# Side-chain substitutions in a minibinder against a Flavobacteriales transferase

The target was a transferase from unclassified Flavobacteriales, possibly a single domain of it. The binding site lay on helices near its N-terminus and an intervening loop, where hydrophobic side chains were flanked by lysines and arginines.

Target sequence: MSKDTESKKKYGVRRLINKILQAIAKSSFLSGYMRARIQKLRGVHFDNVGTVFLGEDIIIDGICPSNVSIGDRCIITSGTKILTHFLDTESLSDHADYHFRFYVGKVVIENDVFIGMNCVIAKPVTIGKGAIIGANVVVTKDVPAGAVMVGSSAVNIKNFG

Starting 94-residue minibinder: GDDDDEEILDVIIDILEALLKAMERSDEDDEEIVSAIMRAIRAGRFVIAGRIDRAIDYAQAILSYDGLSPQIRRLARRLLAQLRRARRRQRRRQ

Computed backbone of the complex, before any changes:
């Protein structure tokens, strides 16, 4: 078996284990601290994992979980998704055969960050120390330390009666 | 109850961490290491489900591998001891 073929097989097994661990990390019967420990097993970087609380149904993209760093005392609440690979829009073609190119990038969540439910970290970003991200926010740019980020509120367009 | 499950799950996570490090240091896939990882995962699932007898089966199966490090074997024996204690408590409630 060639070295390249052996590396692909080893990568495939690790990817399978990573997917299984992601499925386990979603479990509601684990504590949030246990869910963080499982993400550390998947390769996510923590300085002090015992201080981090992860809600249920959190998805950390399995392509390169080692590109995610989470600081001390963070709370990331249920349903939040963190990407580690991103579409390269600079390489898109006008040709009939549409080519998508992806790159990996880093997501850094600094100490004391709170991330609300059902957020999406959709770009390589740094979320600064002490930032508060409201529910249902799509983060595409760095968030300054201490910032409070909110998403769109409901808009009433019609009442019946 | 929930405190006991967390202690057992902590040991299972310690076993998984050691096994994953061993797998990363190998130039080839080690079928014993991969199988031990899967058995540790299954043991954890059965602990969560309250199926302690099944968790014991998978923990014992980890110890059947001759190629595991002494550290991993010690952790697996600690896991078995905790599972057997949990089984005794479960049986007293029945």
């Amino acid at each position: 078996m060639s070295k390249d073929t052996e590396s692909k097989k080893k990568y495939g097994v690790r990817r399978l284990i990573n997917k299984i661990l992601q499925a386990i990390a979603k479990s509601s019967f684990l504590s949030g601290y246990m869910r963080a420990r499982i993400q550390k097993l998947r390769g996510v970087h923590f300085d002090n994992v015992g201080t981090v609380f992860l809600g249920e149904d959190i998805i950390i993209d399995g392509i390169c979980p080692s590109n995610v760093s989470i600081g001390d005392r963070c709370i990331i609440t249920s349903g939040t998704k963190i990407l580690t690979h991103f579409l390269d829009t600079e390489s898109l073609s006008d040709h009939a055969d549409y080519h998508f190119r992806f790159y990996v990038g880093k997501v850094v969540i600094e100490n004391d960050v709170f991330i609300g439910m059902n957020c999406v970290i959709a770009k390589p970003v740094t979320i600064g120390k002490g930032a508060i991200i409201g529910a249902n926010v799509v983060v595409t740019k760095d968030v300054p330390a201490g910032a409070v980020m909110v998403g769109s509120s409901a808009v009433n367009i019609k009442n019946f009666g | 109850g929930d405190d006991d499950d967390e202690e057992i799950l902590d040991v299972i996570i310690d076993i998984l961490e050691a096994l994953l490090k061993a797998m990363e240091r190998s130039d080839e896939d080690d079928e014993e290491i991969v199988s031990a990882i899967m058995r540790a995962i299954r043991a954890g699932r059965f602990v969560i489900a309250g199926r302690i007898d099944r968790a014991i089966d998978y923990a014992q199966a980890i110890l059947s591998y001759d190629g595991l490090s002494p550290q991993i074997r010690r952790l697996a024996r600690r896991l078995l001891a905790q599972l057997r204690r949990a089984r005794r408590r479960q049986r007293r409630r029945q």

The binder initially engaged this site mainly through its first two helices. All structures and binding outcomes were computed, and none was measured experimentally.

## 1. p.Glu24Tyr/p.Asp29Asn

With p.Glu24Tyr/p.Asp29Asn, the model judged the binder less likely to bind. Glu24, in helix 1, had grazed target Lys10 and Arg14, and loop residue Asp29 had grazed target Lys9. Removing two acids may have weakened attraction to this basic patch, but no reliable pose emerged.

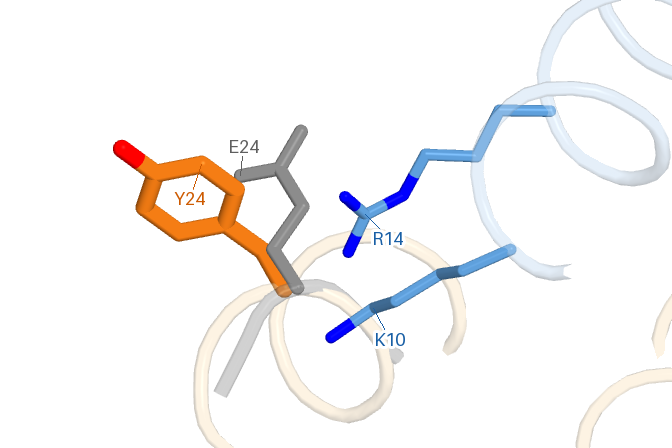
The p.Glu24Tyr variant overlaid on the earlier pose near target Lys10 and Arg14, with the old side chain gray, the new one orange and target residues blue. These views use one predicted model apiece and draw its polar contacts as dashes; the description keeps to bonds found in a majority of the models.

## 2. p.Glu24Ser/p.Glu28Asp

The pair p.Glu24Ser/p.Glu28Asp lowered the predicted likelihood of binding. Binder loop residue Glu28 had lacked steady contacts, so suspicion fell on the lost charge at position 24, although the placement was uncertain and neither change was isolated.

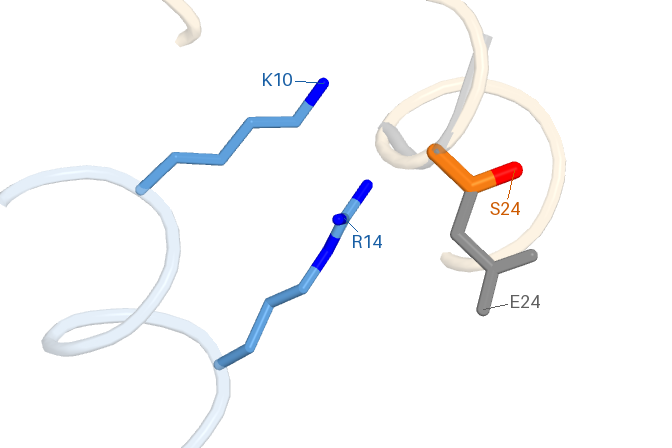
The p.Glu24Ser variant overlaid on the earlier pose, beside target Lys10 and Arg14.

## 3. p.Ile41Met

In helix 2, p.Ile41Met made binding less likely in the model. Ile41 had rested against target Ile20, whereas the variant could not be placed confidently. Flexible methionine perhaps fitted less well than compact, branched isoleucine.

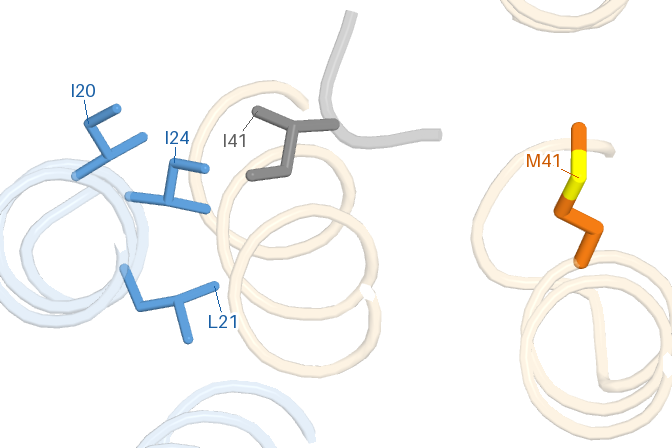
The p.Ile41Met variant superposed on the earlier pose, with target Ile20, Leu21 and Ile24.

## 4. p.Asp14Tyr/p.Ile41Met

Predicted binding was also less likely with p.Asp14Tyr/p.Ile41Met. Tyrosine could not reproduce the salt bridge from Asp14, in helix 1, to target Arg37. Its own cost remained unclear, since the pose was unreliable and Met41 alone had been unfavorable.

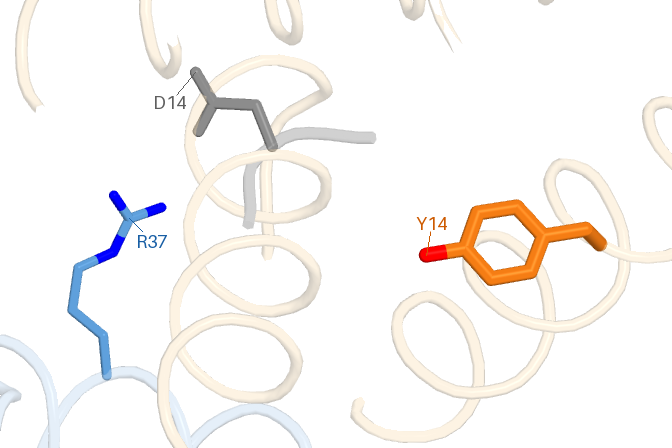
The p.Asp14Tyr variant superposed on the earlier pose, near target Arg37.

## 5. p.Ile13Tyr/p.Asp29Leu

The modelled likelihood of binding was about unchanged by p.Ile13Tyr/p.Asp29Leu. In helix 1, Ile13 had contacted target Arg37 and Leu41, while Tyr13 met Met34, Ile38 and Leu41. Binder Leu29 lay against target Lys9, Lys10 and Val13. These broader contacts brought no net advantage, and the starting sequence remained the best design so far.

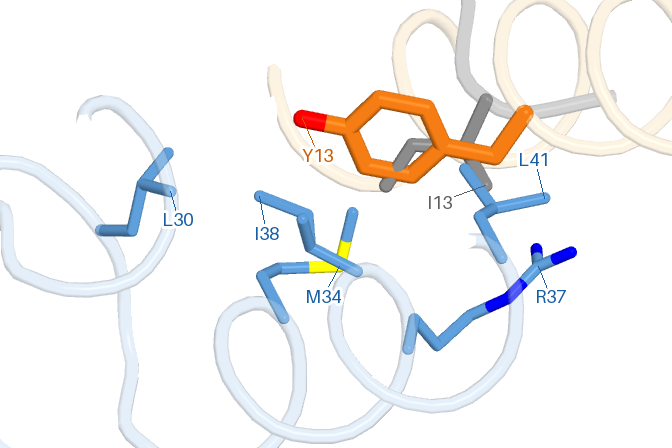
The p.Ile13Tyr substitution among target Leu30, Met34, Arg37, Ile38 and Leu41.

## 6. p.Asp27Pro

The loop substitution p.Asp27Pro left the design less likely to bind, by the model. Asp27 had only brushed target Glu6 and Lys10. Proline removes a charge and restricts the backbone, but without a dependable pose neither explanation could be confirmed.

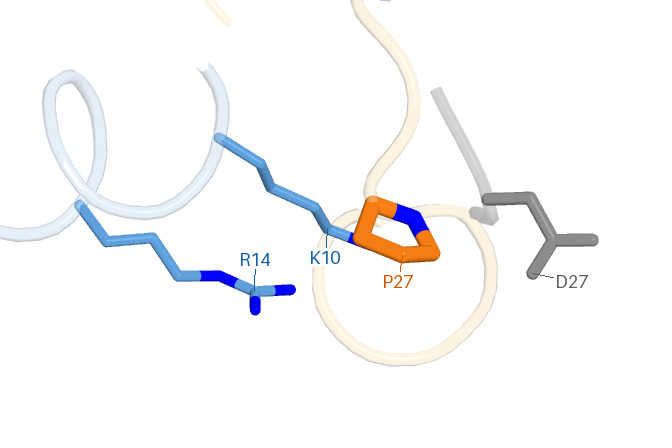
The p.Asp27Pro variant placed on the earlier pose, near target Lys10 and Arg14.

## 7. p.Leu20Ile/p.Asp29Leu

By the model, p.Leu20Ile/p.Asp29Leu made the design far more likely to bind. In helix 1, Leu20 had packed against target Leu41, whereas Ile20 only skimmed Arg14, Ile17 and Leu41. Binder Leu29 covered target Lys10 and Val13 and made a backbone hydrogen bond with Glu6. Binder Glu24 also gained a backbone hydrogen bond with target Lys10, and binder Arg45 reached target Ile24.

Leucine plausibly suited the valine and the lysine's hydrocarbon stem, yet it had brought no gain alongside Tyr13, so credit belonged to the pair. Both substitutions were carried forward.

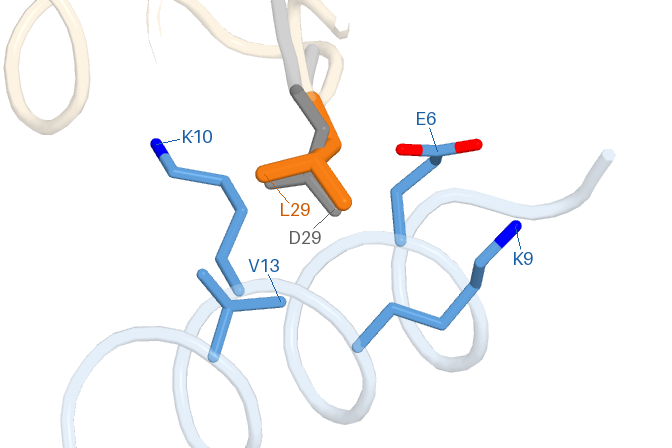
The p.Asp29Leu substitution beside target Glu6, Lys9, Lys10 and Val13.

## 8. p.Ile20Leu/p.Gln82Leu

Binding became far less likely in the model with p.Ile20Leu/p.Gln82Leu. The binder adopted a different pose, with the restored Leu20 against target Ile132 and Val150. Position 82, in helix 4, had no steady contact in either form. This hinted that binder Ile20 mattered despite its light contacts, although an indirect effect of Leu82 remained possible.

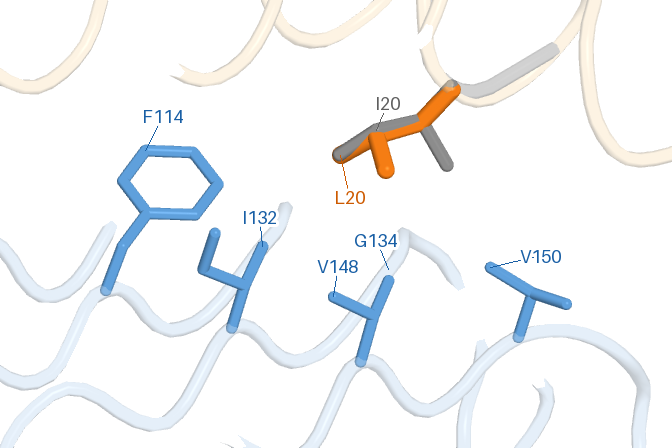
The p.Ile20Leu substitution near target Ile132 and Val150, with the old binder laid onto the new pose.

## 9. p.Glu24Gln/p.Ile41Thr

The model rated p.Glu24Gln/p.Ile41Thr far less likely to bind. Binder Glu24 had formed a salt bridge with target Arg14, and binder Ile41 had packed against target Ile20 and Leu21. In a different pose, Gln24 met target Val150 and hydrogen-bonded to the Gly151 backbone, while Thr41 met Ile132. Losing charge, hydrophobic surface or both may have disfavored the original site.

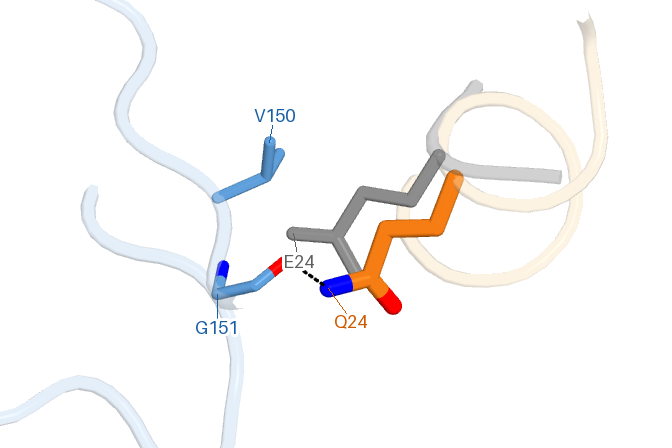
The p.Glu24Gln substitution near target Val150 and Gly151, with the old binder laid onto the new pose.

## 10. p.Met23Phe

In helix 1, p.Met23Phe raised the predicted likelihood of binding. Met23 had touched target Ile17, whereas Phe23 lay against Lys10, Val13 and Arg14, retaining the backbone hydrogen bond to Lys10. The flat ring probably suited the valine and the long stems of the basic residues. Binder Glu6 gained contact with target Met34, while binder Arg45 lost target Ile24. The substitution was kept.

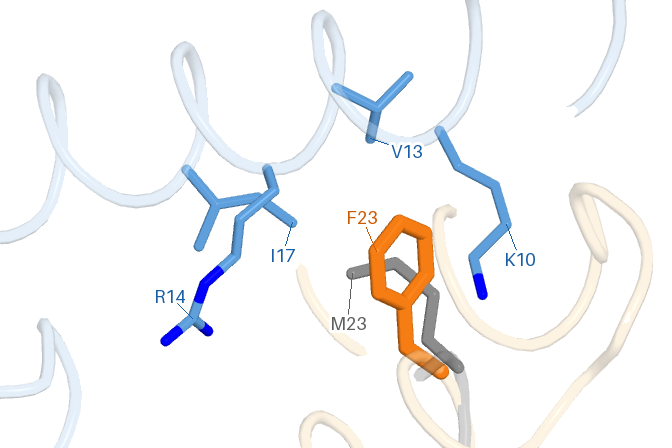
The p.Met23Phe substitution among target Lys10, Val13, Arg14 and Ile17.

## 11. p.Val34Asp

With p.Val34Asp, predicted binding was far less likely. Val34, in helix 2, had packed against target Val13, and its replacement yielded no trustworthy pose. Burying a carboxylate against a nonpolar side chain was probably costly.

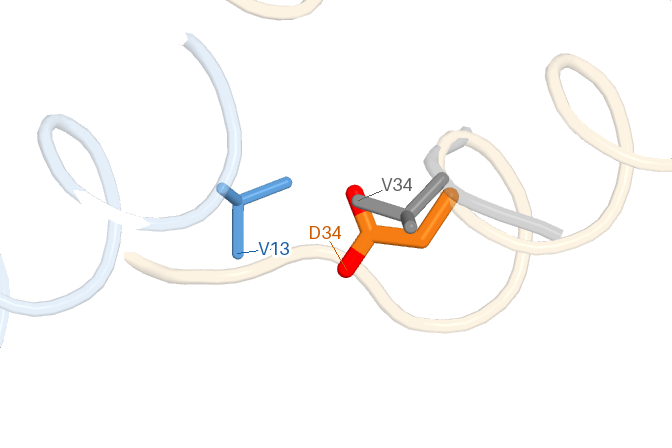
The p.Val34Asp variant overlaid on the earlier pose, next to target Val13.

## 12. p.Gly44Met

The binder carrying p.Gly44Met was more likely to bind, by the model. Gly44, in helix 2, had made no steady contact, but methionine reached target Ile24. Binder Arg45 regained that same residue, and binder Ile41 picked up contact with target Leu21. Methionine probably extended the hydrophobic interface and may also have steadied the helix. This became the best design so far.

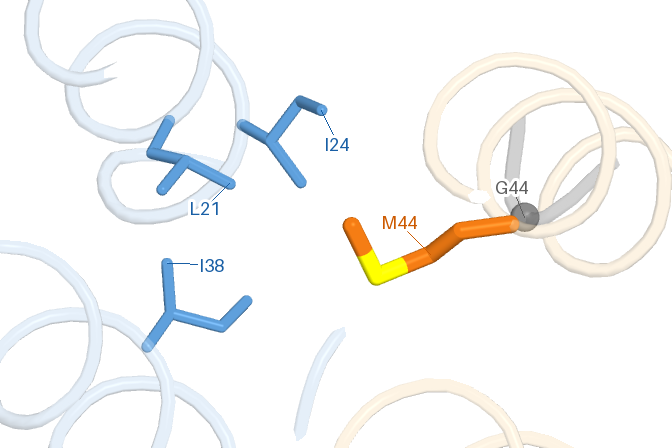
The p.Gly44Met substitution near target Leu21, Ile24 and Ile38.

## 13. p.Asp5Leu

Early in helix 1, p.Asp5Leu left the design about as likely to bind in the model. Neither side chain touched the target steadily, so the added hydrophobic surface apparently had no partner. Asp5 was retained.

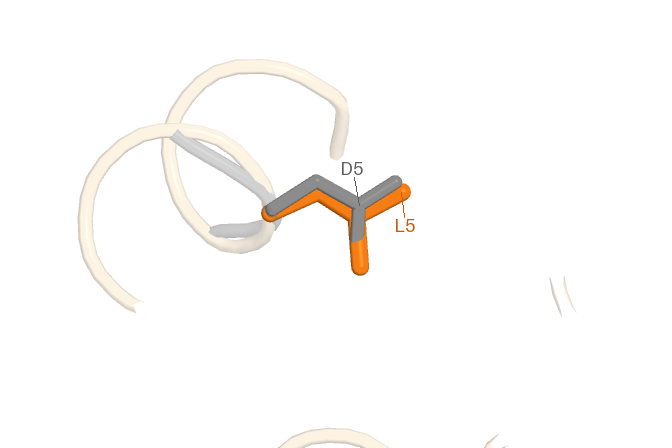
The p.Asp5Leu substitution, with no target residue close enough to be drawn.

## 14. p.Ile20Asp

The computed likelihood of binding fell sharply with p.Ile20Asp. Like the isoleucine, Asp20 touched target Leu41, and it added a salt bridge to Arg14. Binder Glu17 switched its salt bridge from target Lys40 to Arg37, binder Ile13 lost target Leu41, and binder Leu9 gained target Leu30. The new ion pairs apparently could not offset placing a charge in hydrophobic surroundings.

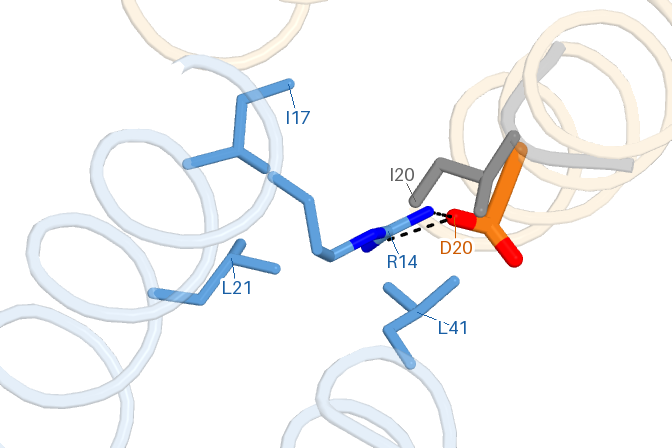
The p.Ile20Asp substitution among target Arg14, Ile17, Leu21 and Leu41.

## 15. p.Ile41Ser

The model found p.Ile41Ser less likely to bind. Isoleucine had packed against target Ile20 and Leu21, while serine only grazed Ile20 and Ile24. New contacts with target Phe29 and Leu16 appeared elsewhere, but binder Ile13 lost target Leu41 and binder Glu17 lost target Lys40. Together with the methionine and threonine variants, this suggested a preference for a branched, fully nonpolar side chain.

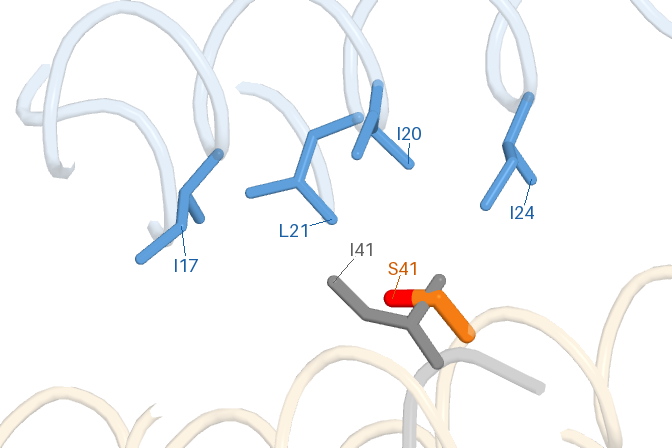
The p.Ile41Ser substitution near target Ile17, Ile20, Leu21 and Ile24.

## The final design and the target's preferences

The best design overall came from trial 12 and carried p.Leu20Ile/p.Met23Phe/p.Asp29Leu/p.Gly44Met. Its interface was predicted with confidence, and the model rated it far more likely to bind than the starting design.

Final sequence: GDDDDEEILDVIIDILEALIKAFERSDELDEEIVSAIMRAIRAMRFVIAGRIDRAIDYAQAILSYDGLSPQIRRLARRLLAQLRRARRRQRRRQ

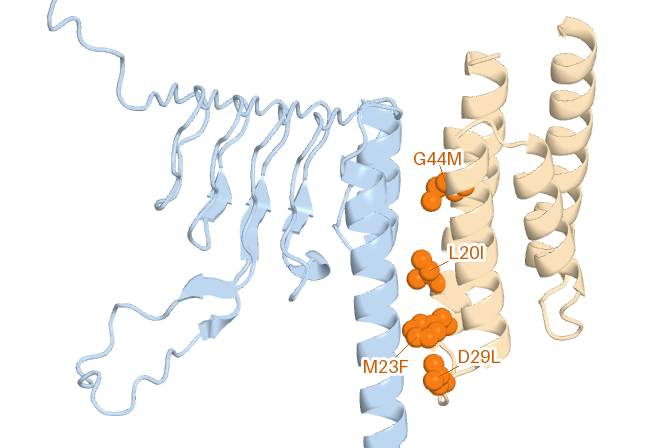
The final complex, with the target pale blue, the binder pale orange and side chains differing from the start as orange spheres.

The predictions favored a continuous hydrophobic face on the binder. Aromatic Phe23 and aliphatic Leu29 and Val34 surrounded target Val13, while Ile13, Leu16 and Ile20 met target Leu41. Along helix 2, branched Ile41 covered target Ile20 and Leu21, and the long Met44 reached Ile24. Binder Ile37, Met38 and Ile48 completed this face but were not varied.

Acids bordered the face, with binder Asp10 and Asp14 pairing with target Arg37, Glu17 with Lys40, and Glu24 with Arg14, although their individual contributions were not isolated. The predictions favored keeping these acids and avoiding aspartate at binder positions 20 and 34, proline at 27, and methionine or small polar side chains at 41.